Biochemist: What surface does this 70-residue minibinder cover on its target, a Phytophthora core-binding (CB) domain-containing protein?

Target: MEGYDWVKLRSEVREIRENTVNPRSRTTYLNSYSRFLAWAAFNRQSYVSGGFIDTIGHVEDYTEQQLCAHVKQKLAQDRTIPPVDFDKLQAQDFVTWLVTLKRRDGGPLSYSALNTHRTALFNLYRDFGFTMAKTLESELANHFKGLKKS

Starting binder: QFILQYDESKYSEDVIDMLRDLQRIIDAAENGRDPSELMSEDDLLLMMAQLVGQGAGEPVDQFLDAMENQ

Folding the sequences together gives this model.
């Protein structure tokens, strides 16, 4: 069985082309960083902001997958509460999440698939009005150089 | 075997890496494998969005056309 919804995929690509200020182009980055944030909240990571935890409620009531859908919905509805204490997040924190990601066949993601999630992290900062610190950007780049060369 | 056609001199190394991943998905489908085993639909969409935003929309169109004709 083919596992992709081609009508949906073509429609979403068309929308991305037609308008860069369209909220739908932000939806693809939202999907990625909502997965990261749900993982971080589910695993009680210290860099998840307290205000955001208050917004999403009792984390223990969700599976990780249910929490991801819940986080995505909250971030789509309200972007006034930053989900991360951006001064606390370190490159190793993000990389720790990345190494948990697997293909459905159990194999590791490709370098370029992992790299698309780094771009989404950059957009998380931008979407909440922050600029990623140069030291964090450099440490992420160093980790990704290591991932590509392995 | 359908092979994506693009001028590599037009694109960064990161864009070329993404286009090679799209080629792997085409190859998997042509070999009767379910390509969603290699990349989730959400990750594929994220990658295609980045490709379009970096000026690689034509190879993305080739990819979508090739996959629809499988």
């Amino acid at each position: 069985m083919e596992g992709y919804d081609w009508v949906k995929l073509r429609s979403e690509v068309r929308e991305i082309r037609e308008n860069t200020v369209n909220p739908r182009s932000r939806t693809t980055y939202l999907n990625s960083y909502s997965r990261f944030l749900a993982w971080a909240a589910f695993n009680r990571q210290s860099y998840v902001s307290g205000g955001f935890i208050d917004t999403i409620g009792h984390v223990e009531d969700y599976t990780e997958q249910q929490l991801c859908a819940h986080v995505k919905q909250k971030l789509a509805q309200d972007r006034t509460i930053p989900p991360v204490d951006f001064d606390k997040l370190q490159a190793q924190d993000f990389v720790t999440w990345l190494v948990t990601l697997k293909r459905r066949d159990g194999g590791p993601l490709s370098y370029s698939a992992l790299n698309t999630h780094r771009t989404a992290l950059f957009n998380l900062y931008r979407d909440f009005g922050f600029t990623m610190a140069k030291t964090l950007e450099s440490e992420l780049a160093n980790h990704f150089k290591g991932l590509k060369k392995s | 075997q359908f092979i994506l056609q693009y001028d590599e001199s037009k694109y960064s190394e990161d864009v070329i890496d993404m286009l090679r991943d799209l080629q792997r998905i085409i190859d998997a489908a042509e070999n009767g494998r379910d390509p969603s085993e290699l990349m989730s639909e959400d990750d594929l969409l994220l990658m295609m969005a980045q490709l379009v935003g970096q000026g690689a929309g034509e190879p993305v169109d080739q990819f979508l056309d090739a996959m629809e004709n499988q």

Structural biologist: It covers a largely helical face, where the target's Tyr4, Trp6, Leu9, Val13 and Ile16 offer hydrophobic packing, with Arg10, Arg17 and Arg104 nearby. All structures and binding changes here are computed, not measured. Each step is compared with the reference, the best design so far.

Biochemist: What verdict would you give E41Q, in the binder's second helix?

Structural biologist: Glu41 packs against target Tyr4 and Leu9, hydrogen-bonds to Asp5's backbone and pairs with Lys8. The swap is neutral: predicted binding is about flat, so the reference stays. Glutamine loses the salt bridge but keeps the rest, suggesting the charge is dispensable.

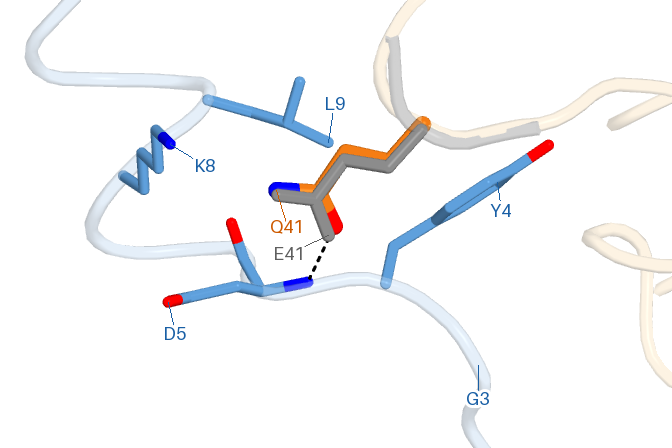
E41Q, with the old side chain gray, the new one orange, and target residues including Tyr4 and Lys8 blue. In every panel, a dashed line is a polar contact in that particular model; the discussion ignores those that don't recur across predictions.

Biochemist: For G53D, in the same helix, which way does binding move?

Structural biologist: Gly53 has no lasting target contact. Predicted binding moves upward, making this the reference. Aspartate forms a salt bridge with target Arg26 and a hydrogen bond to Tyr29, probably exploiting polar groups that glycine cannot reach.

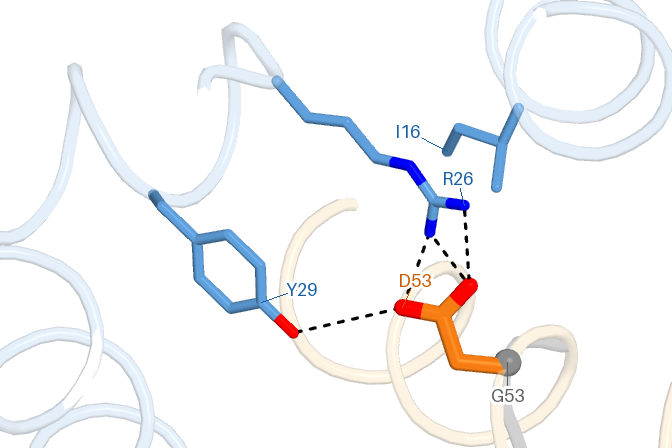
G53D with target Ile16, Arg26 and Tyr29.

Biochemist: Is D34N, in the binder's loop, deleterious?

Structural biologist: Asp34 pairs with target Arg104. Yes, the swap is predicted to weaken binding. Asparagine only grazes target Glu2, Gly3 and Arg104. Since its shape is similar, the missing charge is the likely cause.

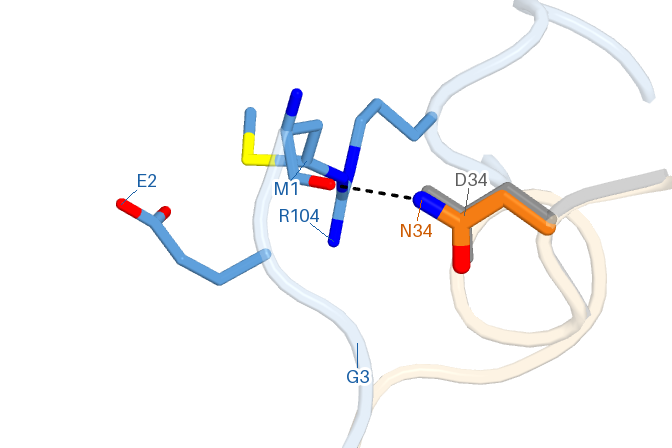
D34N with target Glu2, Gly3 and Arg104.

Biochemist: How would you judge E37D together with M47V?

Structural biologist: Loop residue Glu37 holds target Arg104 through a salt bridge and a backbone hydrogen bond, while Met47, in the second helix, rests on target Ser112, Ala113 and Thr116. Very unfavourable: predicted binding falls sharply. Asp37 keeps just the salt bridge, and Val47 reaches just Thr116. Either shortening could contribute.

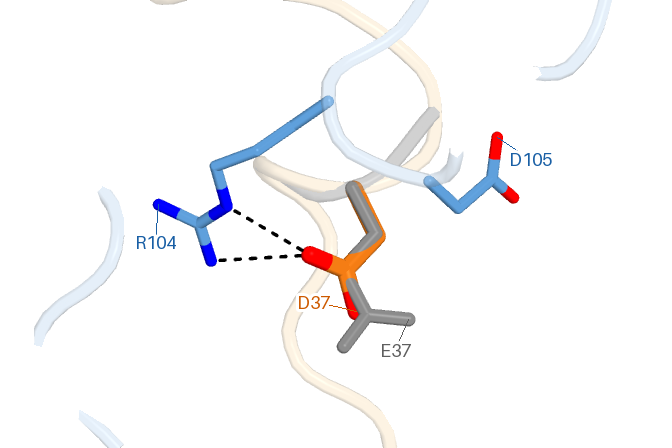
E37D with target Arg104 and Asp105.

Biochemist: Which direction does L45V take binding?

Structural biologist: Leu45, in the second helix, lies against target Leu9, Glu12 and Thr28. Modelled binding goes downward. Valine retains only Glu12, apparently being too short to span the patch.

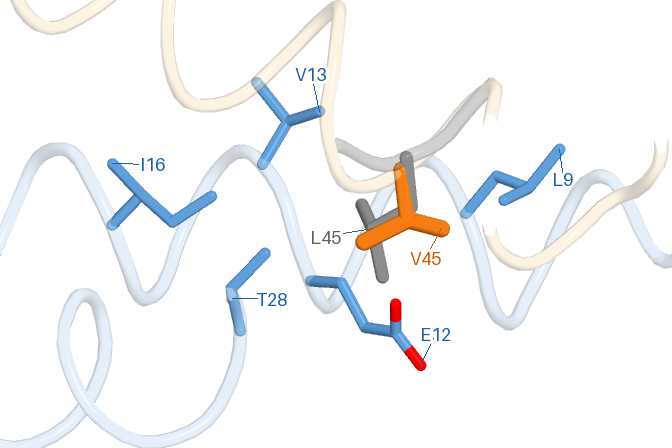
L45V with target Leu9, Glu12 and Thr28.

Biochemist: Does combining M47L and D53E harm binding?

Structural biologist: Met47 covers target Ser112, Ala113 and Thr116, and Asp53 engages target Arg26 and Tyr29. Yes, predicted binding suffers. Leucine misses Ala113, glutamate keeps Tyr29 but loses Arg26, and binder Asp21 loses its bond to Ser112. Both swaps conserve chemistry, so shape may matter, though their effects cannot be separated.

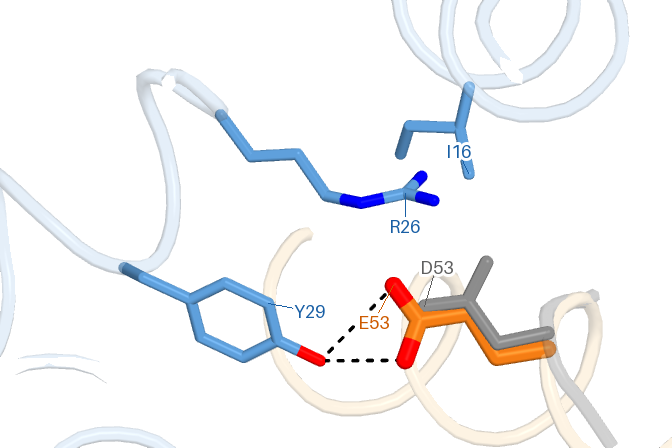
D53E with target Ile16, Arg26 and Tyr29.

Biochemist: What is your verdict on M47T?

Structural biologist: Met47 again starts against target Ser112, Ala113 and Thr116. Strongly unfavourable: computed binding drops a long way. Threonine merely brushes Thr116, and binder Ala49 leaves target Ile16. A short, polar side chain probably cannot replace methionine's extended nonpolar surface.

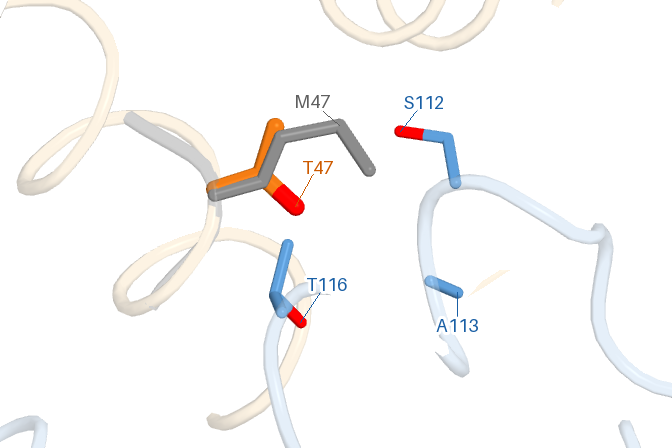
M47T with target Ser112, Ala113 and Thr116.

Biochemist: Where does binding go with D21Y plus S36D?

Structural biologist: Asp21, in the first helix, hydrogen-bonds to target Ser110 and Ser112. Loop residue Ser36 touches target Gly3 and Tyr4 and hydrogen-bonds to Arg104. Predicted binding goes steeply downward. Tyr21 trades its hydrogen bonds for packing. Asp36 pairs with Arg104 but leaves Gly3, and binder Glu37 loses its backbone bond to Arg104. The added salt bridge seemingly cannot offset these losses.

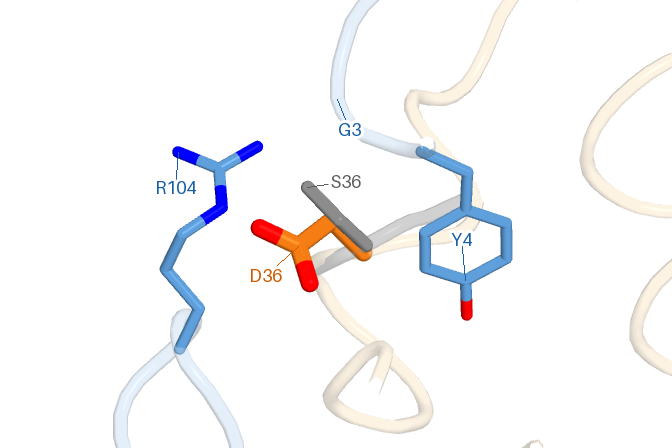
S36D with target Gly3, Tyr4 and Arg104.

Biochemist: Is M39V with E41W deleterious?

Structural biologist: The backbone of loop residue Met39 bonds to target Tyr4, and Glu41 contacts target Tyr4, Asp5, Lys8 and Leu9. Yes, weaker binding is expected. Val39 keeps the backbone bond, while Trp41 packs broadly but lacks the Lys8 salt bridge and Asp5 hydrogen bond. Binder Val52 and Val60 lose packing too, so tryptophan's bulk may shift the fit, although neither swap is isolated.

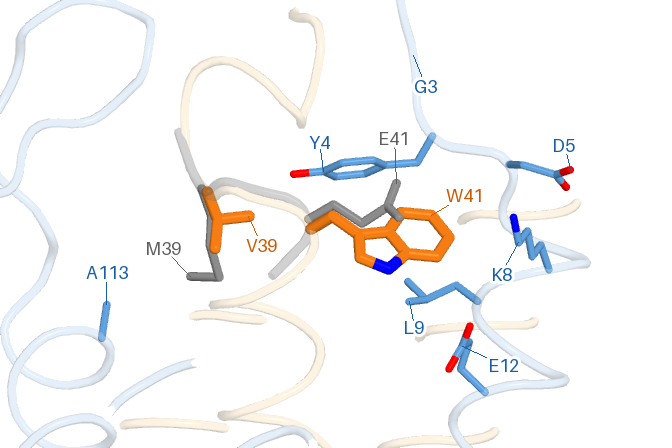
E41W and M39V with target residues including Tyr4, Asp5, Lys8 and Leu9.

Biochemist: How do you rate M47V alone?

Structural biologist: Met47 spans target Ser112, Ala113 and Thr116. Highly unfavourable: predicted binding is much weaker. Valine touches only Thr116. It is nonpolar yet fares like threonine, which suggests that short reach or branching near the backbone is the problem.

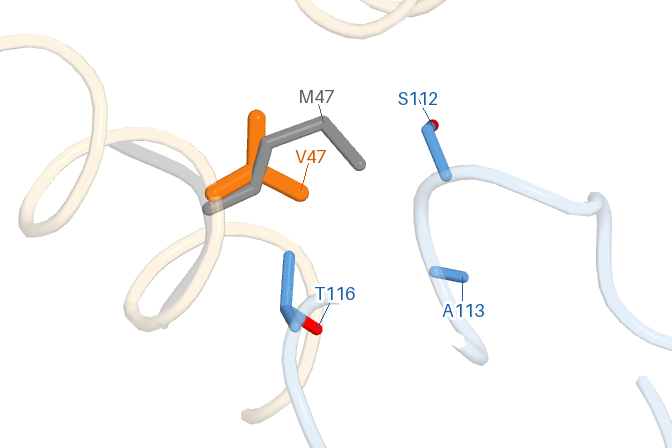
M47V with target Ser112, Ala113 and Thr116.

Biochemist: For S36A with E41Q, what is the direction of any change?

Structural biologist: Ser36 contacts target Gly3, Tyr4 and Arg104, while Glu41 pairs with target Lys8 and packs beside it. Upward: predicted binding improves, and both swaps enter the reference. The packing survives, without serine's hydrogen bond or glutamate's salt bridge. E41Q was neutral earlier, hinting at alanine or the combination, but the contacts do not explain the gain.

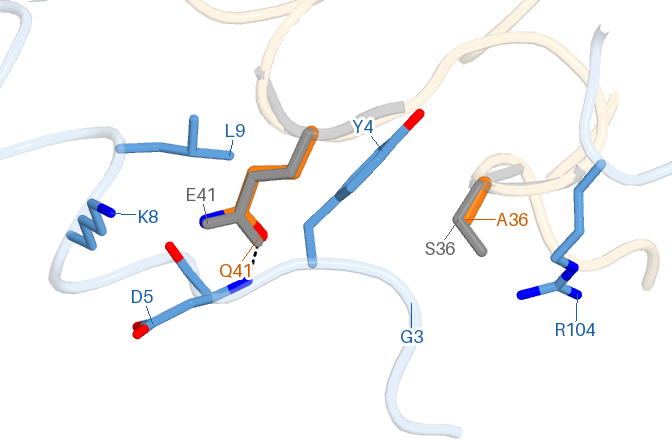
E41Q and S36A with target residues including Tyr4, Lys8 and Arg104.

Biochemist: Does D61E, in the binder's third helix, harm binding?

Structural biologist: Asp61 forms a salt bridge with target Arg17. No, the swap is predicted to be advantageous, and it joins the reference. Glutamate pairs with both Arg10 and Arg17 on the target and packs along Arg17, probably thanks to its extra methylene. Meanwhile, binder Asp53 loses its bridge to target Arg26.

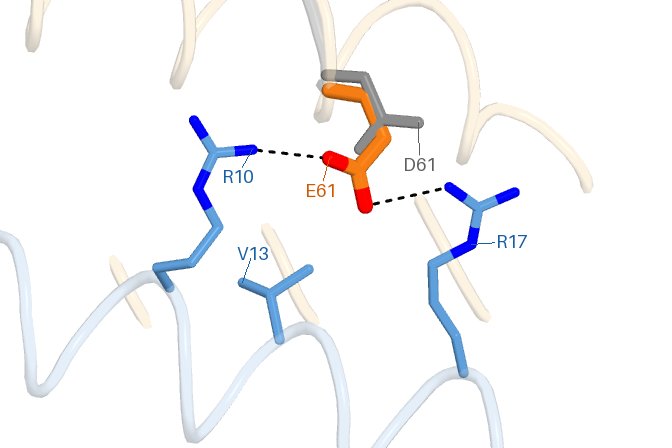
D61E with target Arg10, Val13 and Arg17.

Biochemist: What verdict does D53A get?

Structural biologist: Asp53 now only skims target Ile16, Ser25 and Tyr29. Very unfavourable: modelled binding falls heavily. Alanine makes no persistent contact. Such faint contacts hardly explain the drop, though longer-range attraction to target Arg26 might matter.

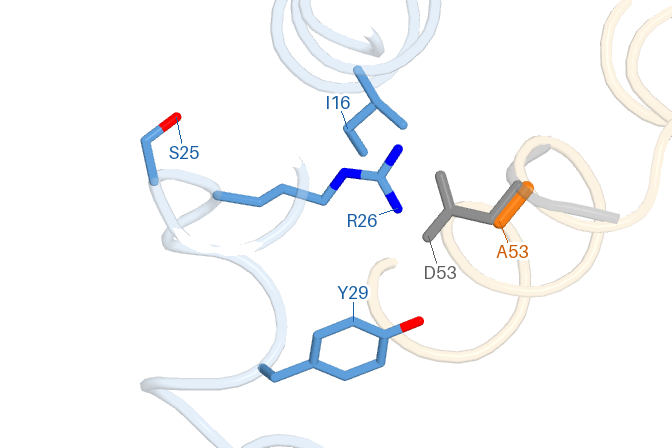
D53A with target Ile16, Ser25, Arg26 and Tyr29.

Biochemist: Which way do D21T and S40W together move binding?

Structural biologist: Asp21 bonds to target Ser110 and Ser112, and loop residue Ser40 scarcely meets target Tyr4. Predicted binding deteriorates greatly. Thr21 keeps only Ser112. Trp40 bonds to target Lys102's backbone and lies against Arg103 and Arg104, while binder Glu37 loses its backbone bond and Met47 its Ser112 contact. Loop crowding, the lost Ser110 bond or both could be responsible.

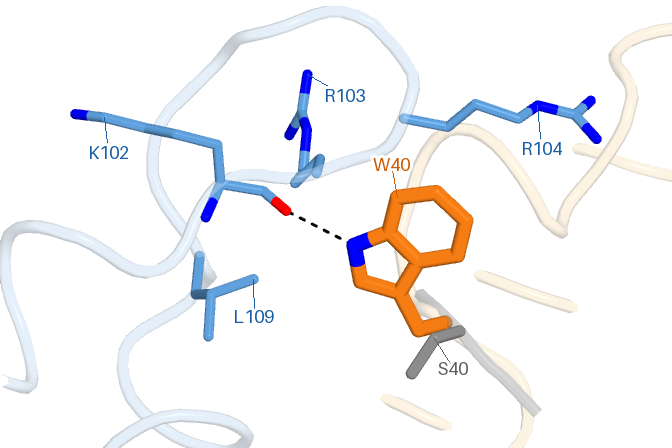
S40W with target Lys102, Arg103 and Arg104.

Biochemist: Is V52Q plus M67F detrimental?

Structural biologist: Val52, in the second helix, sits against target Ile16 and Arg17, and Met67, in the third, against target Trp6. Yes, computed binding declines. Phe67 retains Trp6, but Gln52 loses Ile16, and packing shifts elsewhere. A polar amide may suit that hydrophobic spot poorly, though phenylalanine could share the blame.

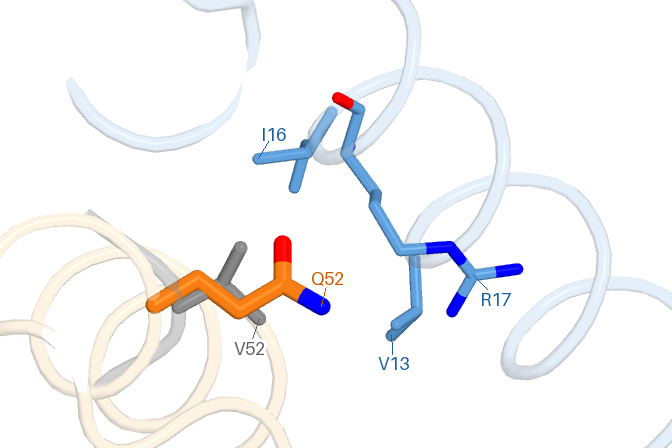
V52Q with target Val13, Ile16 and Arg17.

Biochemist: How would you judge A36F?

Structural biologist: Ala36 nestles against target Gly3 and Tyr4. Strongly unfavourable: predicted binding plunges. Phenylalanine adds packing against target Arg104, but binder Glu37 loses its backbone bond there, and binder Arg33 its salt bridge to target Asp105. The ring probably displaces the loop.

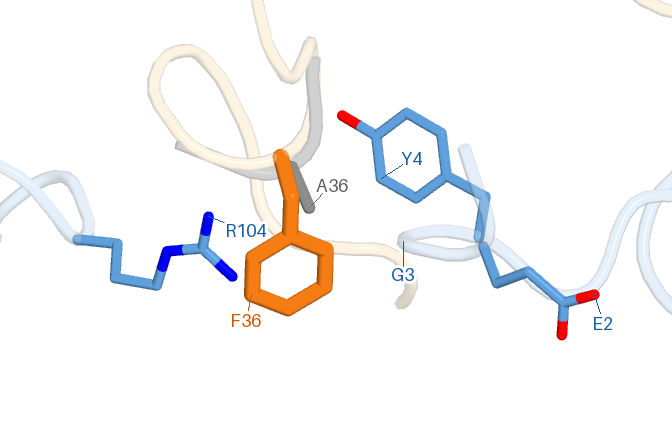
A36F with target Gly3, Tyr4 and Arg104.

Biochemist: In which direction does L44K shift binding?

Structural biologist: Leu44, in the second helix, leans on target Tyr4. The prediction is sharply downward. Lysine meets target Trp6 instead, and binder Pro35 and Ala36 lose contacts with target Tyr4 and Gly3, respectively. A charge here likely unsettles the hydrophobic cluster around Tyr4.

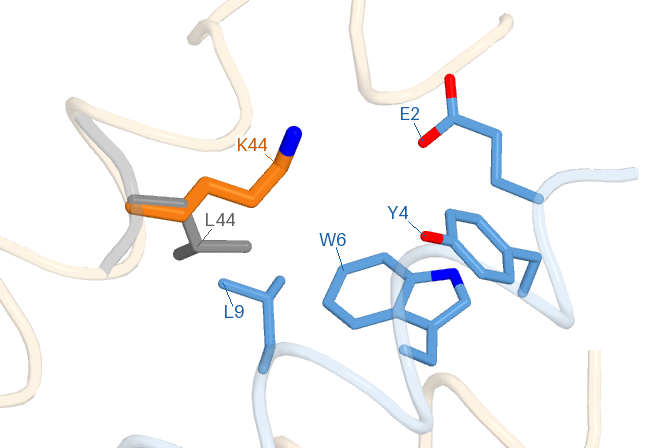
L44K with target Tyr4, Trp6 and Leu9.

Biochemist: Is D34W deleterious?

Structural biologist: Asp34 supplies a salt bridge to target Arg104. Yes, severely so in the prediction. Tryptophan lies against target Met1, Glu2 and Gly3, and both that bridge and binder Glu37's backbone bond disappear. As with asparagine, losing the charge probably hurts, and bulk may compound it.

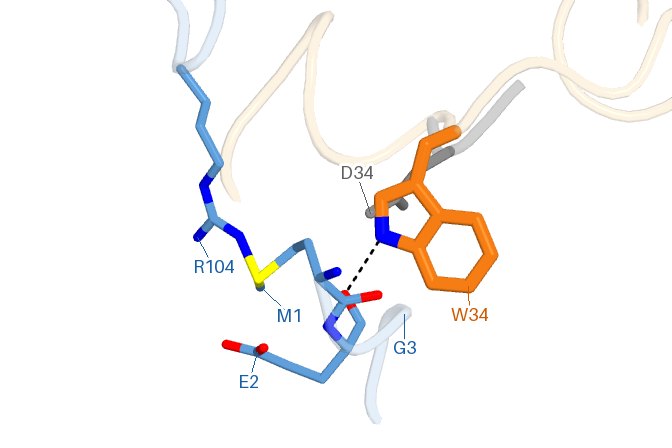
D34W with target Met1, Glu2, Gly3 and Arg104.

Biochemist: Which design is best overall?

Structural biologist: The one carrying S36A, E41Q, G53D and D61E. It is predicted to bind far better than the start, with a confidently modelled interface.

Its sequence is: QFILQYDESKYSEDVIDMLRDLQRIIDAAENGRDPAELMSQDDLLLMMAQLVDQGAGEPVEQFLDAMENQ

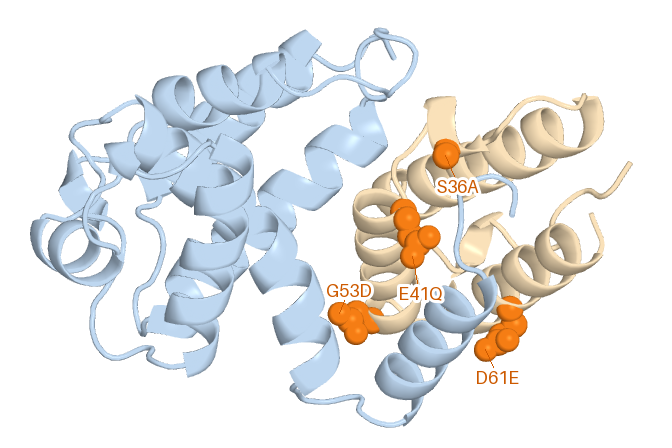
The final complex, with the target pale blue, the binder pale orange and side chains differing from the start as orange spheres.

Biochemist: So what does this target want from a binder?

Structural biologist: The predictions favour a nonpolar face on the binder's second helix, with side chains long enough to reach their partners: Leu44 on target Tyr4, Leu45 across target Leu9, Glu12 and Thr28, and Met47 across target Ser112, Ala113 and Thr116.

Around that face, they favour well-placed acids: Asp34 for target Arg104, Glu61 for target Arg10 and Arg17, and Asp53 near target Tyr29, although its role is uncertain. Keeping binder Asp21 and Val52 also looks sensible, on the weaker evidence of paired swaps. Binder position 36 suits a small residue, and position 41 needs no charge.

They disfavour short branched residues at binder positions 45 and 47, lysine at 44, and removing the acid at 34 or 53. They also argue against aromatic bulk in the loop, which adds contacts but repeatedly accompanies loss of the backbone bond between binder Glu37 and target Arg104.